The target was a PIN domain-containing protein from the Microgenomates group of bacteria. Its binding site was a mostly helical surface bearing both hydrophobic and charged side chains.

Target sequence: MQKFLVDTNVWIDFLNKRENAIDLINKLTQTGEVFSSILTIIELRAGWTDEKSRHFLPIFYAQTKIIDISIEIAELAGRFLQVYKTKGISLSTVDTIIGSTAIMENCQLVTGNKKDFPMPEIKLYEIEE

The starting binder was an antibody Fv: VH: EVQLVQSGAEVKKPGSSVKVSCKASGYTFDDDAFHWVRQAPGQSLEWIGYIKRKDGKTDYNQKFKNRATLTVDNPTNTAYMELSSLRSEDTAFYYCVNDLGYIDYWGQGTLVTVSS VL: DIQLTQSPSTLSASVGDRVTITCRASESKKKVSFLGITWFQQKPGKAPKLLMYAGKLLHSGVPSRFSGSGSGTEFTLTISSLQPDDFATYYCQQDRNYRWSFGQGTKVEVK

This is the structural model for those sequences.
């Protein structure tokens, strides 16, 4: 069964009723299991008032399972930050944790920002036209 | 909680126009929209159109596109629906609906009666 | 635009009955998402009351005897054991990019 780790920007589009994001999430749900990093909760909550959070979080939780940050995920993310820094590439800590989660949990990463995930170990989901 | 209070009932003659107001309170306004829905007596619900608060973008049911105009006055937090060229078939309850995405809040309804 | 057809149009039932209302979406270039399905309850002289959103999530204060399901173009609202307060008209509604459609309604009345 295929496993998909959906990045925060896709969820933002989904929760804003963007047609392409709704169609994408429905297709992933029909094809396999949909996961999100626990960091996605932080990112969504940071953009919402208390009222909006009470309304939107149940919708989000109904669509996805949540993956915690394990020690192994944290160590892999730290290694990526160090290795890419030596190459002159400054990775986002949040994106690197999400990418490391996809690797450690054998998920295809679903994101609209493929350039933020230059690590070849990450299996990127190919969004069709 | 979000509360929508609509203007009072109207009696209009055919060929005239009506403008219904809908004042919202108790809510933050990010990325919401106002929809208008009507229901003729004994009939089903009929969608008229929407307006997004932030940028004023509108779209309409094709049936109403040339007769309905939706606006929002942000300083007063009030949405408006104007329906022109009224006919007897336009006699209905008109509801404003504040759309917060996957949940909405309904006004109490405004009866518009069109008769000679 | 997507058309929604409810069945039955009228349903006679007794307290305690299991009631199922069906909402079927017209075929279109874009499929209707279950997550875009909302159900409303309406009693005479009142505005429609939100019952369920995102296809199956109960609005605050709605009893657990209400449930929603669906796949493809067919969506259902089920009342597991009808109560006196449940005699009302029920509407399904779809939302795709802020364009709404309503079913014609299903009146649940005393047998």

Binder residues are marked HC (heavy chain) or LC (light chain) and numbered sequentially along each chain; unmarked residues belong to the target. Every structure and outcome here was computed, and none was measured in a laboratory.

In trial 1, HC Y102L+I103T was predicted to be harmful relative to the starting design. The mutations removed an aromatic ring from CDR-H3 and made its neighbor smaller and more polar. Neither design could be placed reliably on the target, so contacts could not explain the result. The starting design remained the running best.

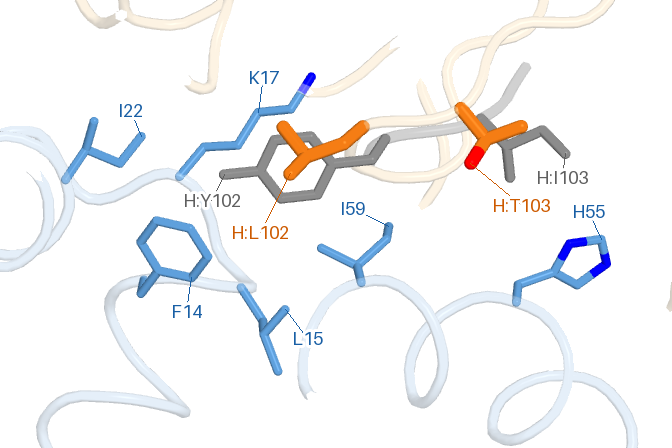
HC Y102L+I103T is shown near Phe14, Lys17, His55 and Ile59, with old side chains gray, new ones orange and target residues blue. Each close-up shows one of several predicted models, with close polar atoms joined by dashes; a bond that most other predictions lack is treated as absent in the text.

Trial 2, LC K30G+L35Y in CDR-L1, was predicted to be beneficial and became the running best. A defined binding mode emerged, in which LC Tyr35 lay against Phe14, Asn26 and Gln63 and hydrogen-bonded to Gln63. LC Gly30 made no consistent contact. Tyrosine's ring and hydroxyl suit such a partly polar patch, although neither mutation was tested alone.

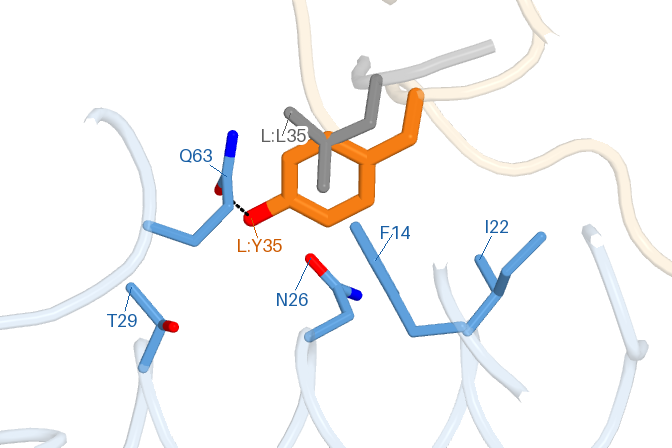
LC L35Y is shown with Phe14, Ile22, Asn26, Thr29 and Gln63.

HC Y102W, in trial 3, was predicted to stabilize the complex and was carried forward. The tyrosine had touched Leu15, Lys17 and Ile59 and hydrogen-bonded to the Phe14 backbone. Tryptophan kept those three neighbors, added packing against Phe14, Ile22 and Phe56, and bonded to the Leu15 backbone instead. The larger ring probably filled this hydrophobic patch better. Elsewhere, LC Leu57 gained contact with Ala62, while HC Tyr27 lost its packing with Glu51 and HC Tyr105 its bond to His55.

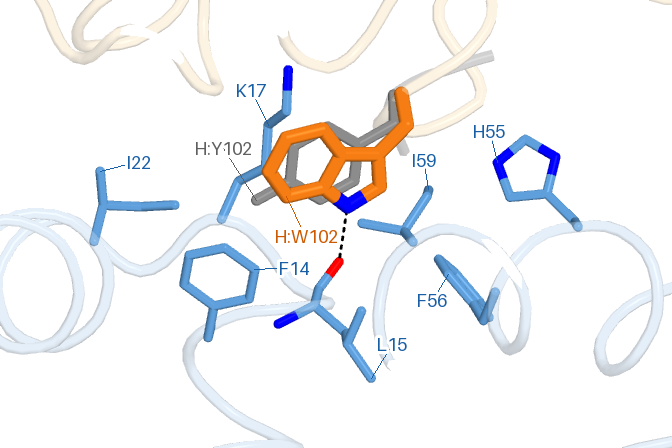
HC Y102W is shown among Phe14, Leu15, Lys17, Ile22, Phe56 and Ile59.

Trial 4 introduced LC L57Y, which was predicted to be strongly deleterious and was dropped. The CDR-L2 leucine had rested on Ile59 and Ala62. Tyrosine stayed against Ala62 and hydrogen-bonded to its backbone, but left Ile59. The long aromatic side chain may have fitted poorly here, despite the added bond.

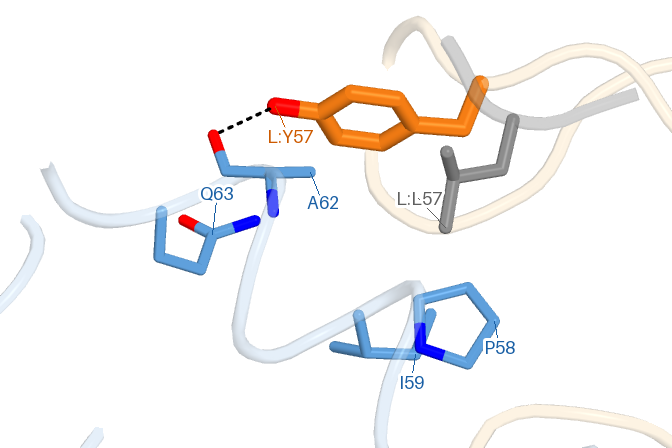
LC L57Y is shown beside Pro58, Ile59, Ala62 and Gln63.

With LC R96N, the design of trial 5 was expected to be a weaker binder. The CDR-L3 arginine had lain along Glu19 and formed a salt bridge with Asp23, whereas the short, neutral asparagine engaged neither. LC Tyr35 also lost contacts with Phe14, Asn26 and Thr29. Arginine, whose reach and charge apparently suited this acidic patch, was retained.

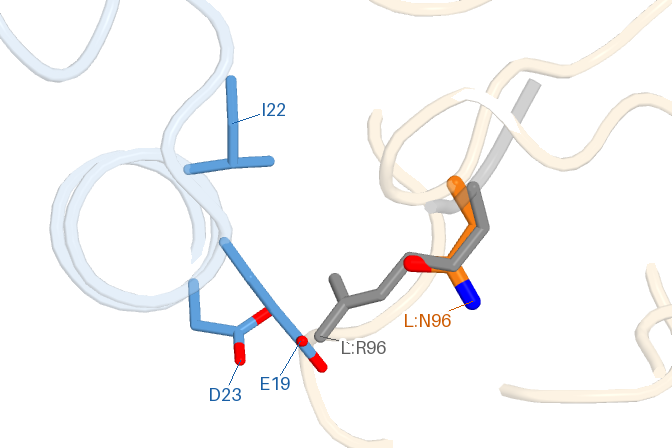
LC R96N is shown with Glu19, Ile22 and Asp23.

In trial 6, LC S33K+N97S underperformed in silico and was set aside. LC Ser33 had only grazed Ile22 and Asn26, while the lysine formed a salt bridge with Asp23. At LC position 97, packing against Glu19 gave way to a hydrogen bond. These apparent gains left the result largely unexplained, although LC Tyr35 did lose its hydrogen bond to Gln63.

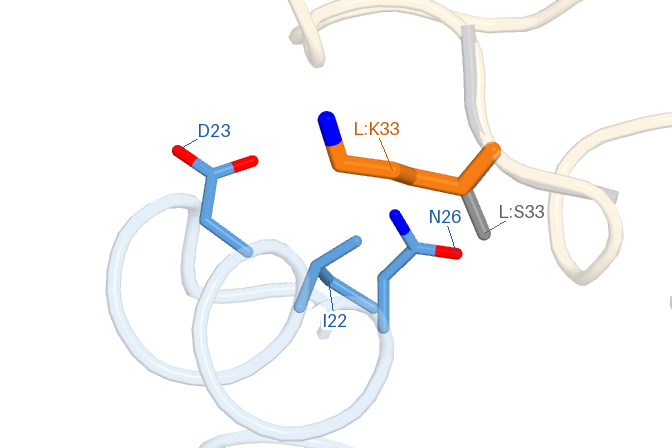
LC S33K is shown near Ile22, Asp23 and Asn26.

Trial 7, LC L57V+N97E, was predicted to be neutral, and the running best stood. Valine merely brushed Ala62 and Gln63, where leucine had packed against Ile59 and Ala62, and LC Lys56 gained a hydrogen bond to the Ala62 backbone. LC Glu97 touched Glu19, as the asparagine had. In this pairing, a smaller aliphatic residue at LC position 57 seemed easier to accommodate than tyrosine had been.

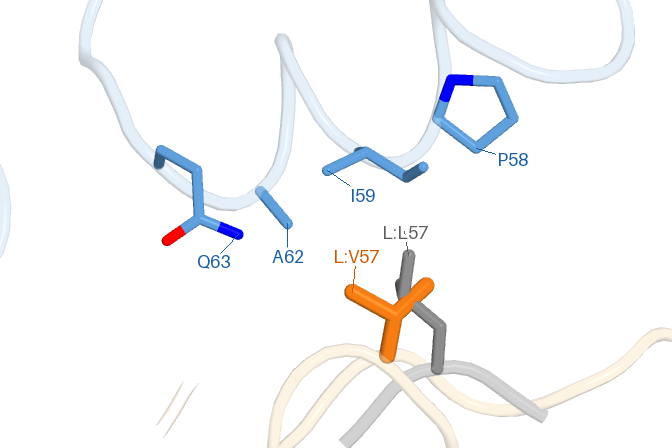
LC L57V is shown beside Pro58, Ile59, Ala62 and Gln63.

HC G26L was predicted to be harmless in trial 8, but offered no advantage and was not kept. The CDR-H1 glycine had made only glancing contact with Glu51, and leucine found no lasting partner, consistent with a position at the rim of the interface.

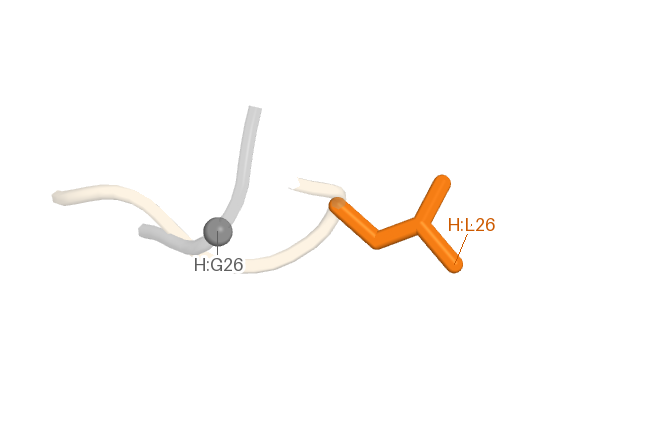
HC G26L is shown with no target residue close enough to draw.

Trial 9 combined LC Y53W+D95Y and was predicted to destabilize the complex severely. In the running best, the framework residue LC Tyr53 lay against Ile59, and LC Asp95 in CDR-L3 formed a salt bridge with Lys17. The mutant had no well-defined placement and was discarded. Lost charge pairing, added bulk or both could have been responsible.

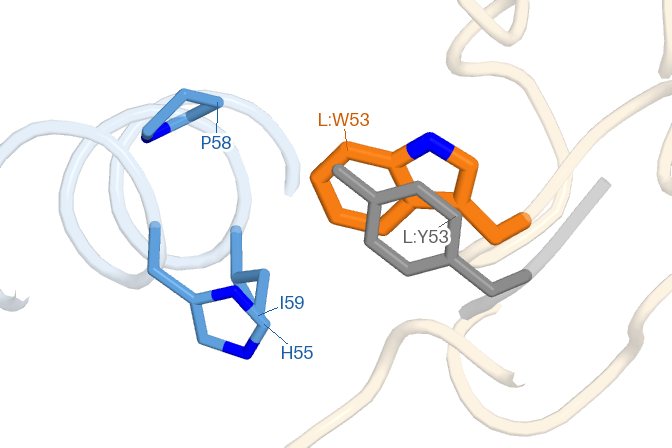
LC Y53W is shown with His55, Pro58 and Ile59.

In trial 10, LC L57Y+D95N underperformed badly in silico and was rejected. The binding mode became uncertain, so no new contacts could be assigned. LC L57Y had already been unfavorable alone, so any further cost of removing the charge opposite Lys17 could not be separated out.

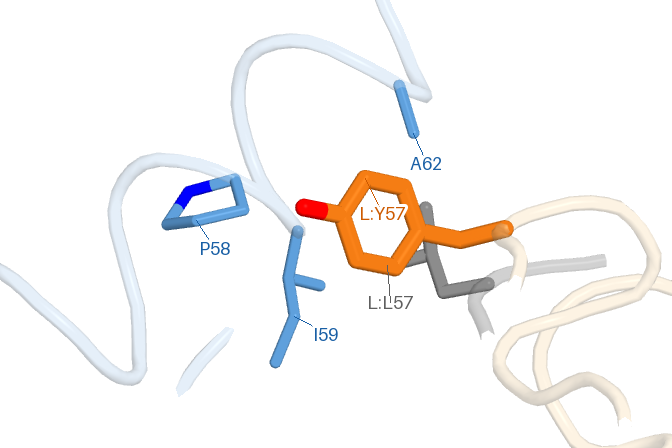
LC L57Y is shown near Pro58, Ile59 and Ala62.

LC D95E, in trial 11, was predicted to be helpful and entered the running best. Glutamate preserved the salt bridge with Lys17 and also packed against it, probably thanks to its extra methylene group. HC Asp99 gained its own salt bridge to Lys17, while the HC Gly101 backbone lost a hydrogen bond to it. New packing appeared between HC Leu100 and His55 and between LC Tyr35 and Ile22.

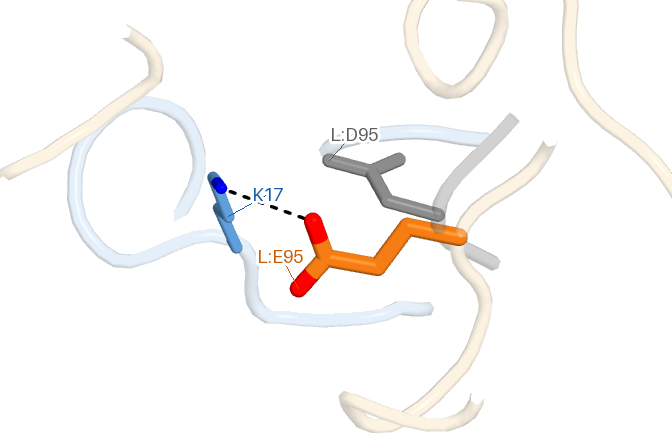
LC D95E is shown with Lys17.

Trial 12, HC W102L, gave what was expected to be a much weaker binder, so tryptophan stayed. Leucine still touched Lys17 and Ile59 but gave up Phe14, Ile22, Phe56 and the hydrogen bond to the Leu15 backbone. Together with trial 3, this suggested a need for a broad ring bearing a hydrogen-bond donor.

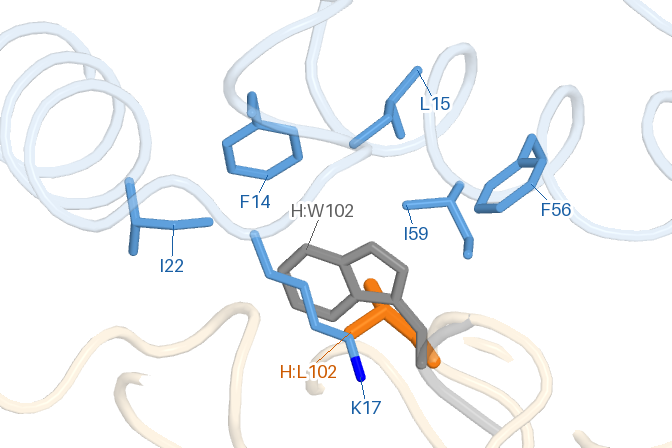
HC W102L is shown among Phe14, Leu15, Lys17, Ile22, Phe56 and Ile59.

In trial 13, LC Y53D was predicted to be deleterious and was not adopted. Tyrosine had covered Ile59, whereas aspartate, a poor partner for a hydrocarbon side chain, made no persistent contact. HC Ile103 picked up Ile59, but HC Trp102 lost Phe56, LC Tyr35 lost Ile22 and LC Lys31 lost Asp23, suggesting a wider loosening.

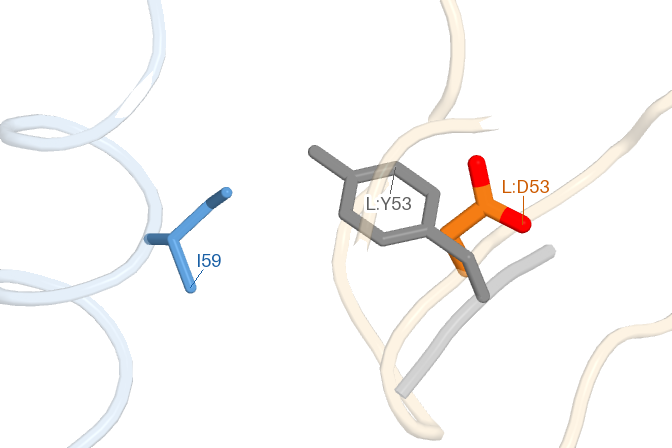
LC Y53D is shown with Ile59.

HC L100V+Y105I, in trial 14, was predicted to destabilize the complex and was left behind. Valine kept leucine's backbone hydrogen bond to His55 but not its packing, and isoleucine lost tyrosine's faint contact with the same residue. HC Thr28 also lost its bonds to Glu51, and HC Trp102 its contact with Phe56. Thinner coverage of His55 may have contributed.

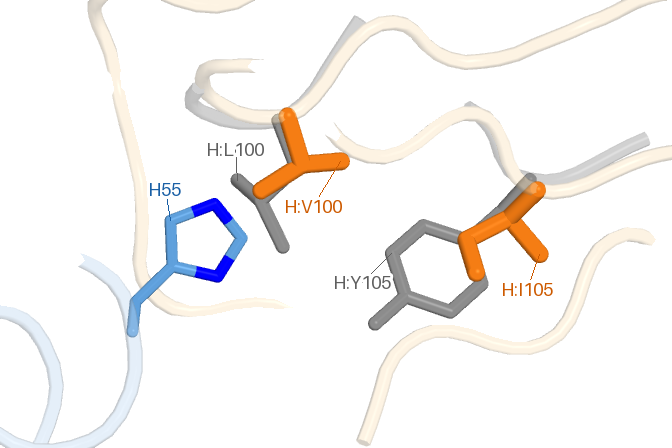
HC L100V+Y105I is shown with His55.

Trial 15, HC Y27M+F29I in CDR-H1, was predicted to be very harmful, leaving the running best unchanged. Methionine reached Glu51, Lys52 and His55, where tyrosine had only skimmed Glu51. However, isoleucine retained just Lys52 and Phe56 from a phenylalanine footprint that had included Glu51 and His55. The salt bridge from HC Asp31 to Lys52 and the bonds from HC Thr28 to Glu51 also disappeared. The phenyl ring may have helped seat the loop, though its role was not isolated.

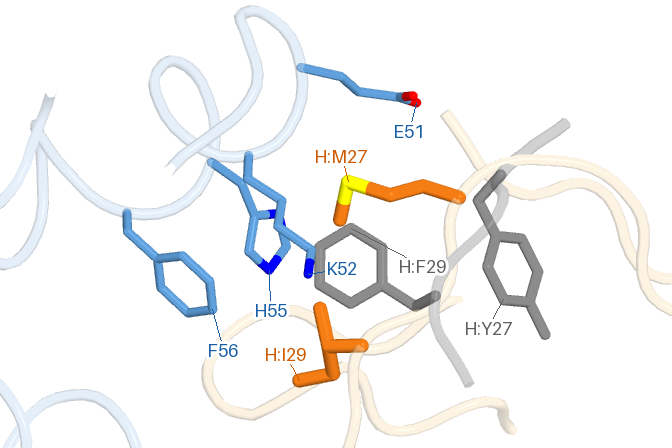
HC Y27M+F29I is shown with Glu51, Lys52, His55 and Phe56, with the old binder superimposed on the new pose.

In trial 16, HC Y27S+D104T outperformed the running best in silico and replaced it. Serine packed against Glu51 and hydrogen-bonded to it, replacing tyrosine's marginal contact, while HC Thr28 gave up its bonds to that residue. HC position 104 had no stable target contact before or after. The serine offered the visible explanation, but an indirect effect of removing the aspartate's charge remained possible.

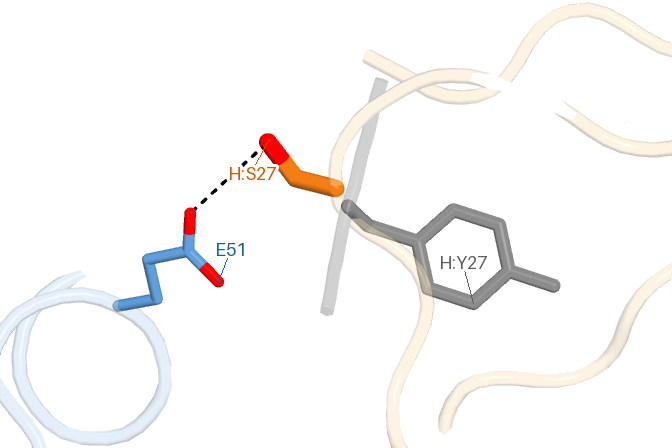
HC Y27S is shown with Glu51.

This design, carrying HC Y27S+Y102W+D104T and LC K30G+L35Y+D95E, was the best overall. It had a confidently modelled interface and far outperformed the starting design in silico.

Final sequence: VH: EVQLVQSGAEVKKPGSSVKVSCKASGSTFDDDAFHWVRQAPGQSLEWIGYIKRKDGKTDYNQKFKNRATLTVDNPTNTAYMELSSLRSEDTAFYYCVNDLGWITYWGQGTLVTVSS VL: DIQLTQSPSTLSASVGDRVTITCRASESKGKVSFYGITWFQQKPGKAPKLLMYAGKLLHSGVPSRFSGSGSGTEFTLTISSLQPDDFATYYCQQERNYRWSFGQGTKVEVK

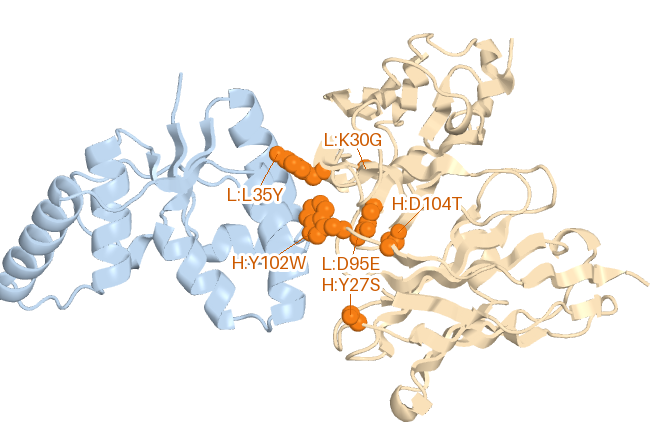
The final complex is shown with the target pale blue, the binder pale orange and side chains that differ from the start as orange spheres.

The predictions favored two aromatic anchors: tryptophan at HC 102, spanning Phe14, Ile22, Phe56 and Ile59 and bonding to the Leu15 backbone, and tyrosine at LC 35, adjoining Phe14, Ile22 and Ile25 and bonding to Thr29. Around them, they favored complementary charges, with LC Glu95 facing Lys17, LC Arg96 facing Glu19 and Asp23, and HC Asp31 facing Lys52. The preferred design also covered His55 with HC Phe29 and HC Leu100, covered Ile59 with LC Tyr53 and LC Leu57, and offered Glu51 a small hydrogen-bonding side chain at HC 27. The predictions disfavored shrinking the tryptophan, replacing LC Arg96 with a short neutral residue, and placing aspartate at LC 53 or tyrosine at LC 57. An added hydrogen bond or salt bridge did not by itself ensure a better predicted binder.